# Mutating a minibinder against a Bartonella phage protein

The target is a phage protein from Bartonella, or possibly one domain of it.

Target sequence: MSQTIKNAGRINAFREAVIKSLKRALPDVRDCACQFGRFNLEELETQMLVAPAVRVAVLESRLHCVASGQMRADLHLGAFIVTAGKERDIQSWLLAEAIAVLCHSGQLWGLTHLSAPRDVQIEPIISAAIKQRGVSISVVEWHQDLHHLGYDIFCDAGQLKAGLISWDNEVGV

Starting binder sequence: NEEELKELEAILEGAEEIFEYFQEKRKEALAQAKAGELSSEEYQKKKKRYKALVEYTKEQFEFAREQLQEFLAAQ

Here is the predicted structure of the unmutated complex.
Amino acid sequence: MSQTIKNAGRINAFREAVIKSLKRALPDVRDCACQFGRFNLEELETQMLVAPAVRVAVLESRLHCVASGQMRADLHLGAFIVTAGKERDIQSWLLAEAIAVLCHSGQLWGLTHLSAPRDVQIEPIISAAIKQRGVSISVVEWHQDLHHLGYDIFCDAGQLKAGLISWDNEVGV
Amino acid sequence: NEEELKELEAILEGAEEIFEYFQEKRKEALAQAKAGELSSEEYQKKKKRYKALVEYTKEQFEFAREQLQEFLAAQ
């Protein structure tokens, strides 16, 4: 579905790049896809998950405009990990640690115009309901700055590629 | 500019470090198997896992190097 939408914007391209990278780097993950919003217990009931599963979501995006007029995003990411079976707790921490390591200072997911990951953390998601369903859920969260917002949408305007050089004198346009 | 150069160099360094890390983990898994510390099944799982990570991180390292080279050529 999302692969057939051209010029879907930098945030969508980022989410897809993370998914492609995780599938490549972690072939033990059986089910890896994007998620809109924070993964929760209701998602377990409505999705046909095949454990071990990972869901990548943008949890929040704080936007800011730099002096050139470019809009940038401080993305807050979560990779939600669902494991099942006898060793699900061990598997959950194994996958969480692996994803956290992949969020190293050189990780660009094969994209340009972004900063490296920062503020990487792992949190288990614990509730009686989750335990009763025989699953373990953890999340790897991180932040990453994404530049050139809108460029994939408006790039055929030509001015974004060439005119940004002259934009330095056009603060306030 | 100098800030962008420093950022690209830091990214390249980080990408190289993680590539080397997984190469070491692959060597460790082989050594564990030769020492009898892993079953054949356990070793095959680790071998497949670290092969994927080494290949992926190698591509990341090469991509980071290309970004730096393109920046320097544009100067």
């Amino acid at each position: 579905m999302s692969q057939t939408i051209k010029n879907a914007g930098r945030i969508n391209a980022f989410r897809e790049a993370v998914i492609k990278s995780l599938k490549r780097a972690l072939p033990d993950v059986r089910d890896c896809a994007c998620q809109f919003g924070r993964f929760n217990l209701e998602e377990l009931e409505t999705q046909m998950l095949v454990a071990p599963a990972v869901r990548v979501a943008v949890l929040e995006s704080r936007l800011h405009c730099v002096a050139s007029g470019q809009m940038r995003a401080d993305l807050h990411l979560g990779a939600f990990i669902v494991t099942a079976g006898k060793e699900r707790d061990i598997q959950s921490w194994l996958l969480a640690e692996a994803i956290a390591v992949l969020c190293h200072s050189g990780q660009l997911w094969g994209l340009t115009h972004l900063s490296a990951p920062r503020d990487v953390q792992i949190e288990p998601i614990i509730s009686a309901a989750i335990k009763q369903r025989g699953v373990s859920i953890s999340v790897v969260e991180w932040h990453q700055d994404l530049h050139h917002l809108g460029y994939d949408i408006f790039c055929d305007a030509g001015q974004l590629k060439a005119g940004l050089i002259s934009w330095d004198n056009e603060v306030g346009v | 500019n100098e800030e962008e150069l420093k950022e690209l160099e830091a990214i390249l360094e980080g990408a190289e470090e993680i590539f080397e890390y997984f190469q070491e983990k692959r060597k460790e898994a082989l050594a564990q198997a030769k020492a009898g510390e892993l079953s054949s099944e356990e070793y095959q799982k680790k071998k497949k896992r670290y092969k994927a990570l080494v290949e992926y991180t190698k591509e990341q390292f090469e991509f980071a190097r290309e970004q730096l080279q393109e920046f320097l050529a544009a100067q």

All structures and outcomes here are computational predictions of the binding interface, not measurements.

## I18V

Once the binder acquires I18V, the complex is predicted to be more stable. Ile18, on the binder's first helix, lies against the target's Val101 and His104. Valine, one carbon shorter, keeps His104 and lets go of Val101. A lost contact hardly explains a gain, though the smaller side chain may let the helix settle more comfortably. This mutant becomes the parent.

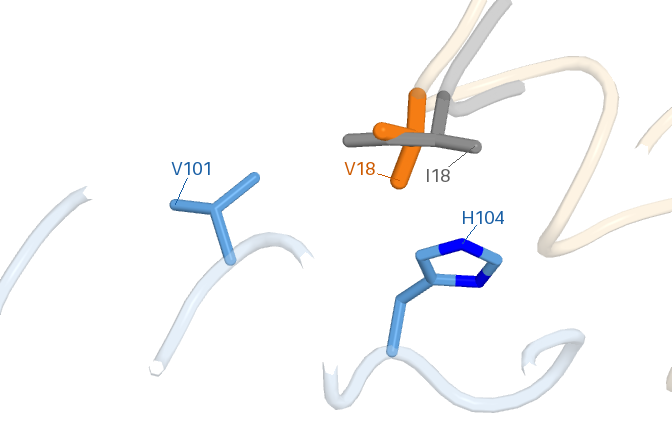
I18V beside the target's Val101 and His104, with the old side chain gray, the new one orange and target residues blue. Dashes in these pictures mark polar contacts in a single prediction; the text goes by what most predictions agree on, which may be fewer bonds.

## Y56F

For Y56F, the prediction is a large loss of affinity. Tyr56, on the binder's second helix, hydrogen-bonds to the target's Ser21 and Gln107 while resting against Ser21, Ala25 and Leu102. With phenylalanine, the binder cannot be placed reliably on the target. Only the hydroxyl has been removed, so its hydrogen bonds probably anchor the ring. The parent keeps Tyr56.

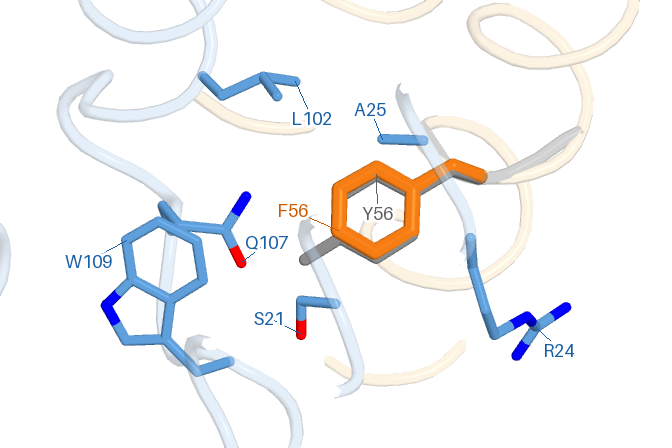
Y56F among the target's Ser21, Arg24, Ala25, Leu102, Gln107 and Trp109.

## A15N/Q67H

With A15N/Q67H installed, the design is expected to be a better binder. Ala15, on the first helix, only grazes the target's His104 and Gly106; asparagine reaches both and hydrogen-bonds to the Gly106 backbone. On the second helix, Gln67 just brushes the target's Thr112, whereas histidine sits against it. An amide suits exposed loop backbone, and a ring offers a broad face for packing, but the two mutations arrive together and neither can take the credit alone. Both are carried forward.

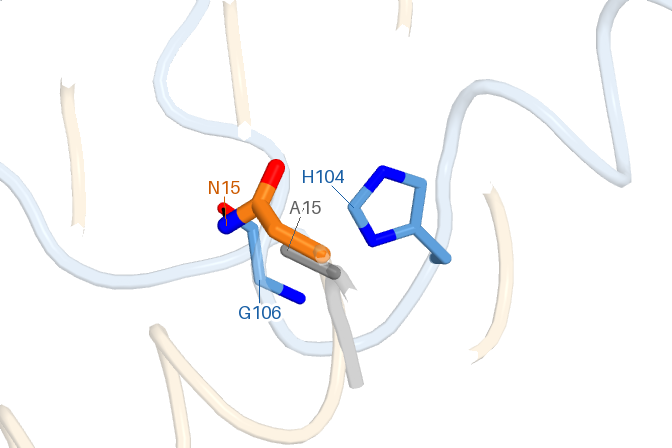
A15N with the target's His104 and Gly106.

## Q60H

The predicted effect of Q60H on binding is a severe loss. Gln60, on the second helix, hydrogen-bonds to the target's His104 and Gln107 in the starting model, and to the Gly110 backbone in the current parent. The histidine mutant has no dependable binding mode. Histidine can also form hydrogen bonds, but its rigid ring probably cannot meet this loop as a flexible amide does. Gln60 stays.

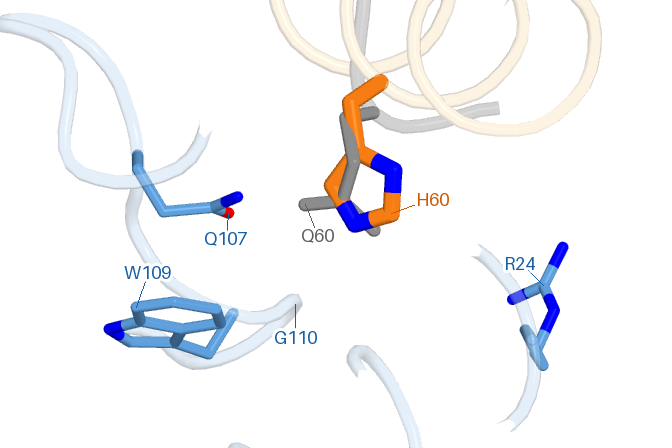
Q60H near the target's Arg24, Gln107, Trp109 and Gly110.

## V18Q

V18Q is modelled as a step back from the parent. Glutamine preserves valine's contact with the target's His104 and adds a hydrogen bond to the backbone of Val101, but the binder's Phe22 loses its packing against that same valine. The new bond apparently does not pay for the disturbance. Since valine also outperforms isoleucine, this position seems to prefer a compact side chain, and Val18 is retained.

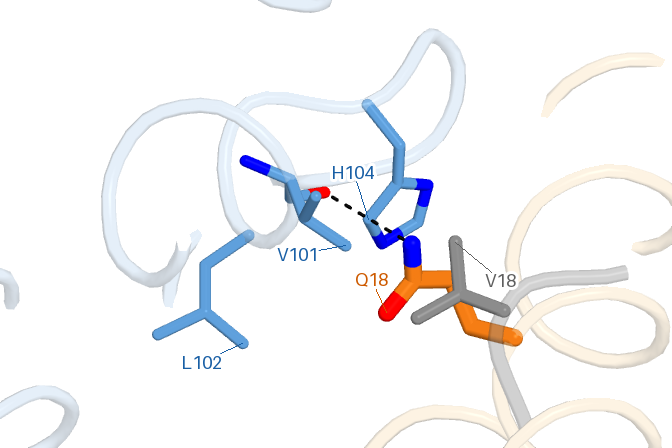
V18Q alongside the target's Val101, Leu102 and His104.

## F22L

Against the parent, F22L is predicted to bind far more weakly. Phe22, on the first helix, leans on the target's Val101, and with leucine no convincing complex emerges. Leucine is also hydrophobic, so what is missing is presumably the reach and flat surface of the ring, which may also help hold the binder's helices together. The parent is unchanged.

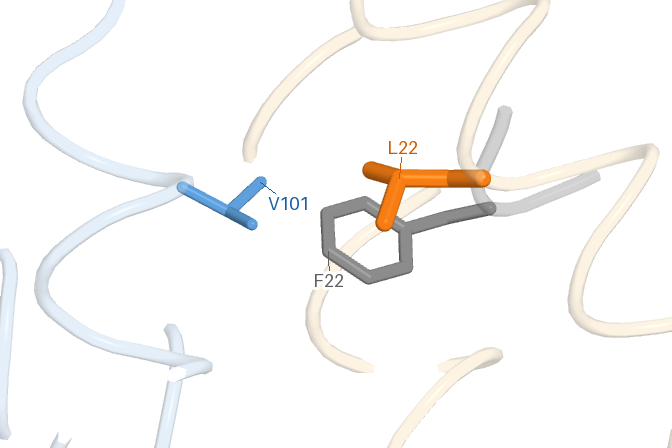
F22L next to the target's Val101.

## R49F

If the binder takes on R49F, the modelled complex becomes much more stable. Arg49, on the second helix, lies against the target's Asp28 and forms a salt bridge with it. Phenylalanine instead engages the target's Leu26, Leu94 and Leu95, a hydrophobic patch that the arginine leaves unused.

The binder's Lys48 takes over the salt bridge to Asp28, so the charge pairing survives. On the first helix, Tyr21 gains a hydrogen bond to the target's Glu97, and Phe22 now reaches the target's Leu102. Covering the leucines is the likely source of the gain, helped by these adjustments. This mutant is the new parent.

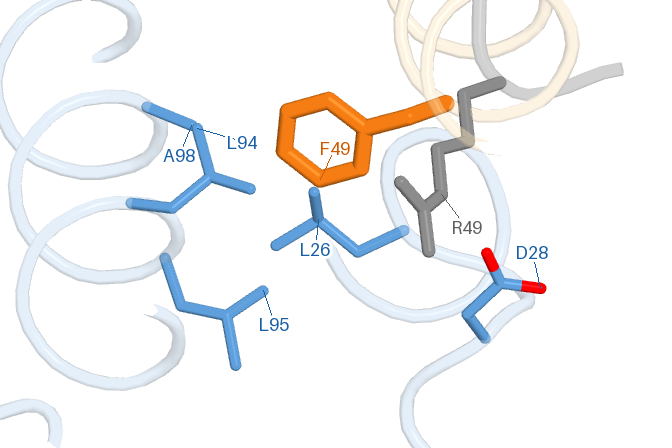
R49F with the target's Leu26, Asp28, Leu94, Leu95 and Ala98.

## F63Y

For F63Y, the predicted affinity is essentially unchanged. Phe63, on the second helix, rests on the target's loop at Leu108, Gly110 and Leu111. Tyrosine makes no persistent contact, and the salt bridge from the binder's Glu55 to the target's Arg24 also goes. Meanwhile, the binder's Asn15 and Leu53 pick up packing against the target's His104 and Ala98, respectively. These shifts may cancel, but the hydroxyl brings no evident benefit and Phe63 remains.

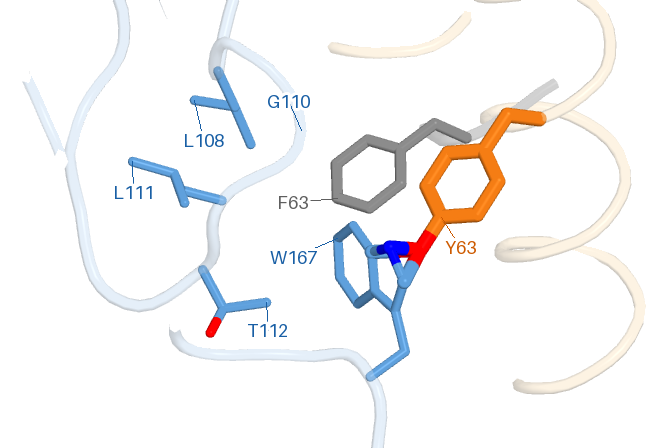
F63Y near the target's Leu108, Gly110, Leu111, Thr112 and Trp167.

## T57Y

With T57Y in place, the design is expected to be a far poorer binder. Thr57, on the second helix, makes only glancing contact with the target's Leu102, and the tyrosine mutant finds no trustworthy fit. Slight contact need not mean spare room: between the neighboring Tyr56 and Gln60, a large ring probably crowds the interface. The parent keeps its threonine.

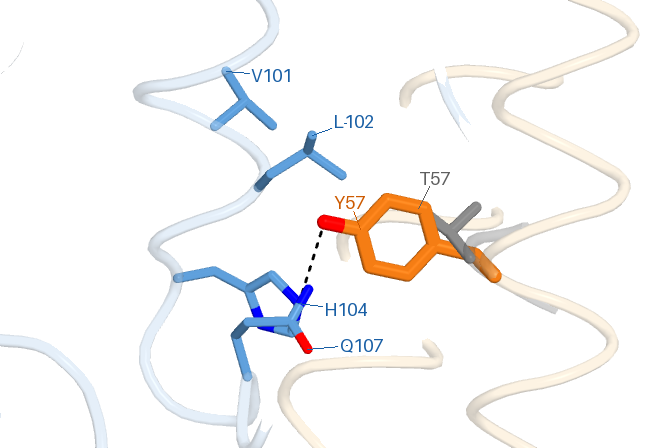
T57Y facing the target's Val101, Leu102, His104 and Gln107.

## G14P/F22A

The computed verdict on G14P/F22A is a large loss in binding. Gly14, on the first helix, skims the target's Ser105, and proline presses against both Ser105 and Gly106. Ala22, however, holds neither of the phenylalanine's partners, Val101 and Leu102. On the second helix, Leu53 comes away from the target's Ala25 and Leu26, and Glu55 from Arg24.

Removing the ring is a plausible cause, given F22L, but proline lacks a backbone amide hydrogen and can distort a helix. Their effects cannot be separated here, and neither mutation is kept.

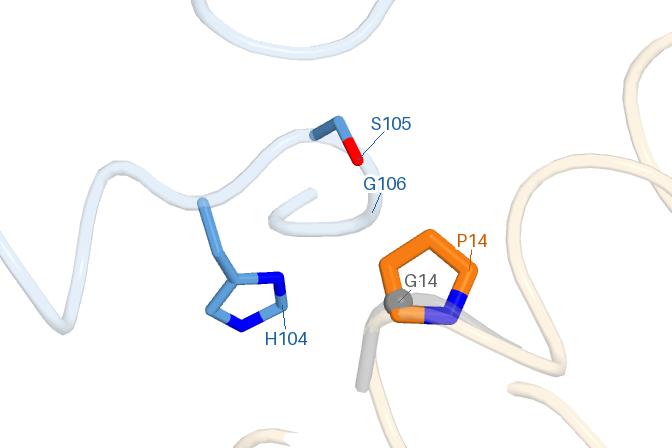
G14P with the target's His104, Ser105 and Gly106.

## E59D

E59D is modelled as neither an advance nor a retreat from the parent. Glu59, on the second helix, forms a salt bridge with the target's Arg24, and the shorter aspartate does too, although the binder's Glu55 loses its own bridge to that arginine. The long, flexible arginine can apparently accommodate either acid. The parent stays as it is.

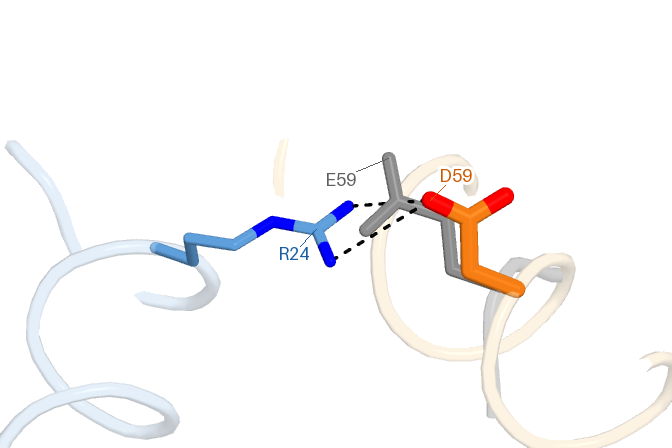
E59D opposite the target's Arg24.

## E17T

Compared with the parent, E17T has about the same predicted affinity. Glu17, on the first helix, is only marginally in touch with the target's Ser105, and threonine finds no lasting partner. The binder's Asn15 gains packing on His104, while its Phe22 and Phe63 slip off the target's Leu102 and Gly110, respectively. Position 17 appears peripheral, and the mutation is not adopted.

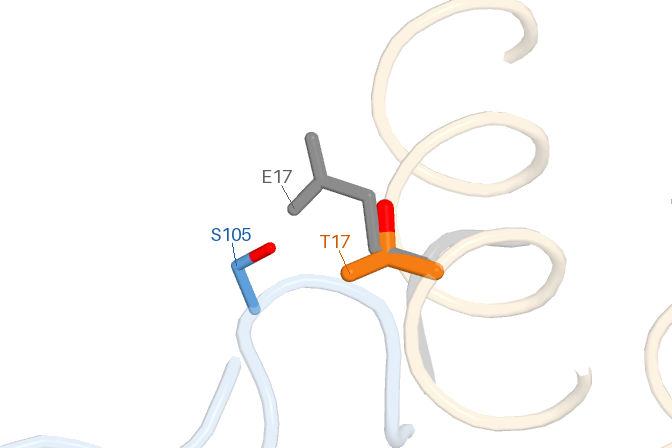
E17T near the target's Ser105.

## F49T

When the binder acquires F49T, the complex is predicted to be much less stable. Phe49 spans the target's Leu26, Leu94 and Leu95, whereas threonine reaches only Leu94. The binder's Leu53 gains a contact with Ala98, but Phe22 again loses Leu102 and Phe63 loses Gly110. Those same two losses are tolerated in E17T, which points to the uncovered leucine patch as the main cost. Phe49 stays.

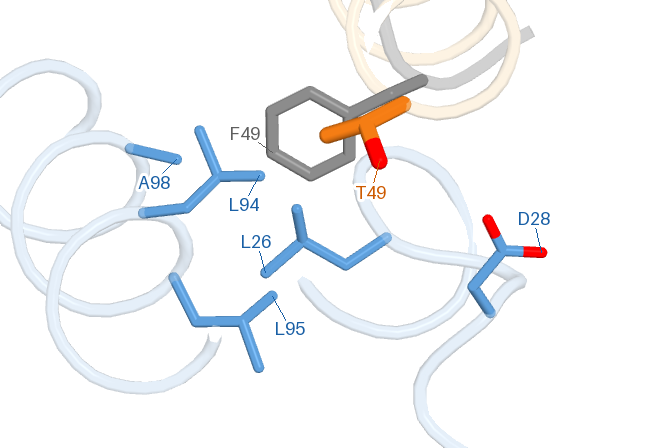
F49T with the target's Leu26, Asp28, Leu94, Leu95 and Ala98.

## L53M

For L53M, the prediction is a steep drop in affinity. Leu53, a helical turn from Phe49, nestles against the target's Ala25, Leu26 and Leu102. Methionine keeps Ala25 and Leu102 but misses Leu26. The binder's Tyr21 loses its hydrogen bond to Glu97 and Phe22 loses Leu102, and new packing of Asn15 on His104 and Phe49 on Ala98 does not compensate. Branched leucine probably fills this site better than a slender, flexible chain, and the parent retains it.

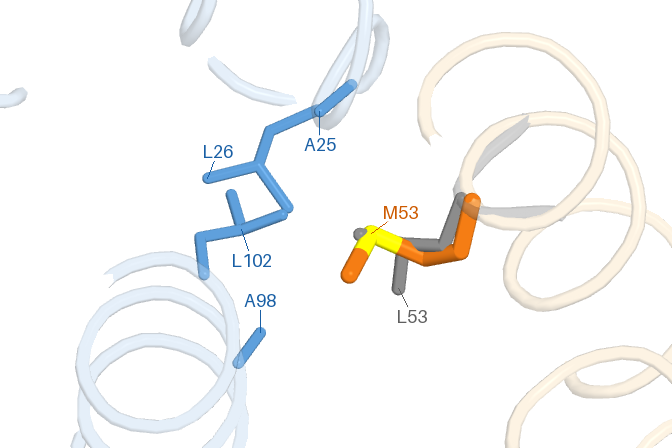
L53M among the target's Ala25, Leu26, Ala98 and Leu102.

## F22L in the Phe49 background

With F22L installed in the current parent, the design is expected to be a markedly inferior binder. This time a complex can be modelled, but Leu22 keeps no stable hold on the target's Val101 or Leu102, both of which phenylalanine contacts. The binder's Asn15 and Tyr56 add packing against the target's His104 and Gln107, respectively, without making up the loss. Even with Phe49 present, the ring at position 22 seems necessary, and it is kept.

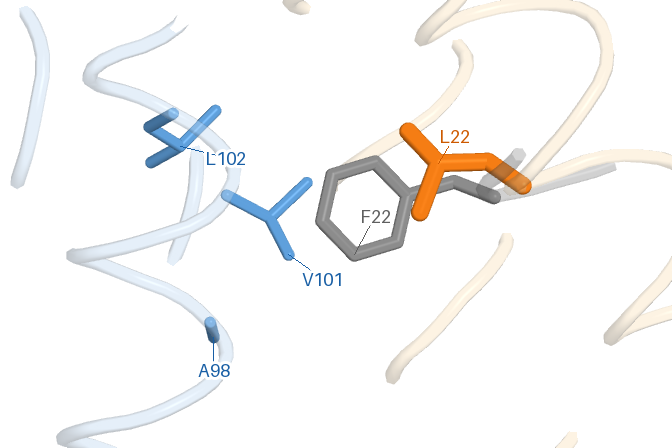
F22L beside the target's Ala98, Val101 and Leu102.

## F49S

The predicted effect of F49S on binding is a loss. Serine gives up the target's Leu26, Leu94 and Leu95 and merely grazes Asp28. The binder's Tyr21, Phe22 and Leu53 lose their contacts with the target's Glu97, Leu102 and Leu26, respectively, although Asn15 gains packing on His104. Like threonine, serine is probably too small and polar to cover the patch. The contacts do not explain why it suffers less than threonine. The parent keeps Phe49.

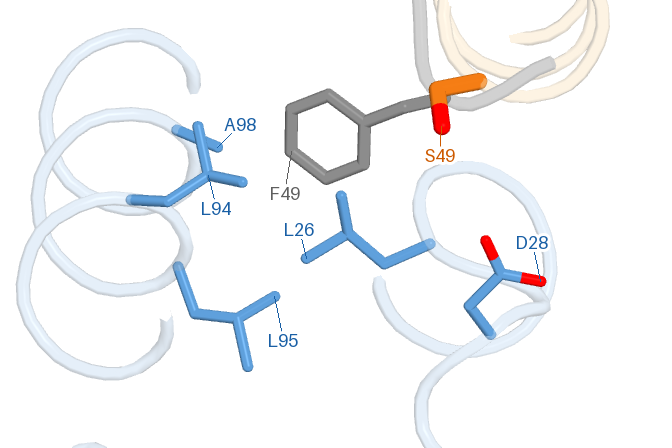
F49S with the target's Leu26, Asp28, Leu94, Leu95 and Ala98.

## E7A/H67R

E7A/H67R is modelled as level with the parent. Glu7, early in the first helix, only brushes the target's Ser115 and His147, and His67 rests on the target's Thr112. Neither replacement maintains a contact. As in E17T, the binder's Asn15 gains His104, while Phe22 loses Leu102 and Phe63 loses Gly110. Both mutated positions look like tolerant edges of the interface, though opposing effects could be hidden in the pair. Neither mutation is carried forward.

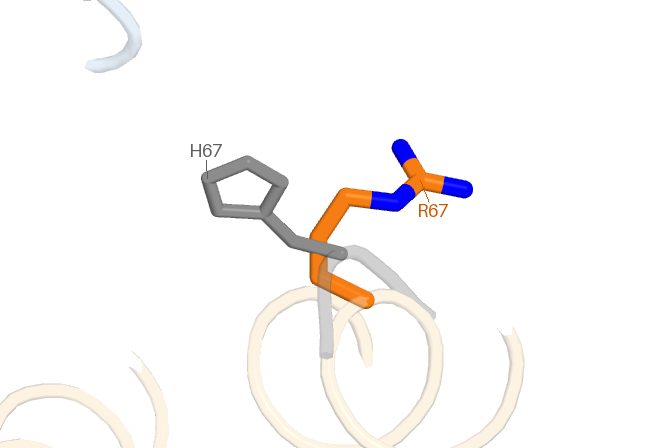
H67R, with the old binder superposed on the new pose and no target residue near enough to be drawn.

## The final design

The best design carries A15N/I18V/R49F/Q67H. Its interface is modelled with confidence, and it is predicted to bind far better than the starting design, with R49F providing the one large step.

Final binder sequence: NEEELKELEAILEGNEEVFEYFQEKRKEALAQAKAGELSSEEYQKKKKFYKALVEYTKEQFEFAREHLQEFLAAQ

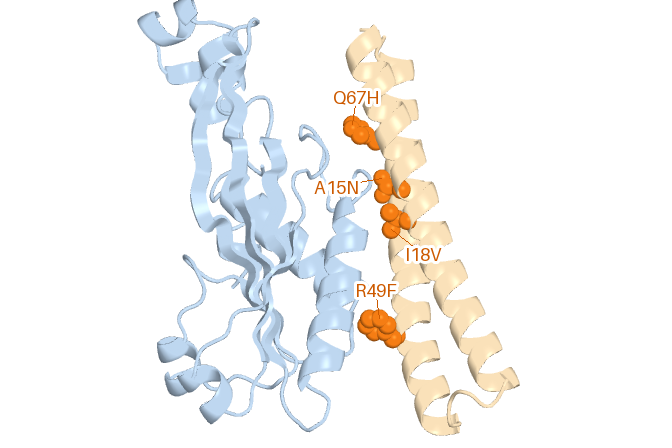
The final complex, with the target pale blue, the binder pale orange and the side chains that differ from the start shown as orange spheres.

## What this target wants from a binder

The predictions favor well-fitted hydrophobic side chains over the target's nonpolar surface. In the binder, that means phenylalanine at 49 covering Leu26, Leu94 and Leu95, leucine at 53 against Ala25, Leu26 and Leu102, and phenylalanine at 22 on Val101 and Leu102. Small polar residues or arginine at 49, methionine at 53 and leucine at 22 all fare worse.

They also favor precise polar contacts: the binder's Tyr56 with its hydroxyl intact for the target's Ser21 and Gln107, and glutamine rather than histidine at 60. Compact residues are preferred at 18 and 57, where the longer or bulkier alternatives tried are best avoided. Asn15 and His67 help as a pair along the target's loop, which the binder's Ile11 and Phe63 also contact.

Around this core, the models pair the binder's Lys48 with the target's Asp28, Tyr21 with Glu97, and Glu55 and Glu59 with Arg24. Either acid serves at 59, and the substitutions tried at 17 and 63, and at 7 and 67 together, make little predicted difference, so these positions offer the most freedom.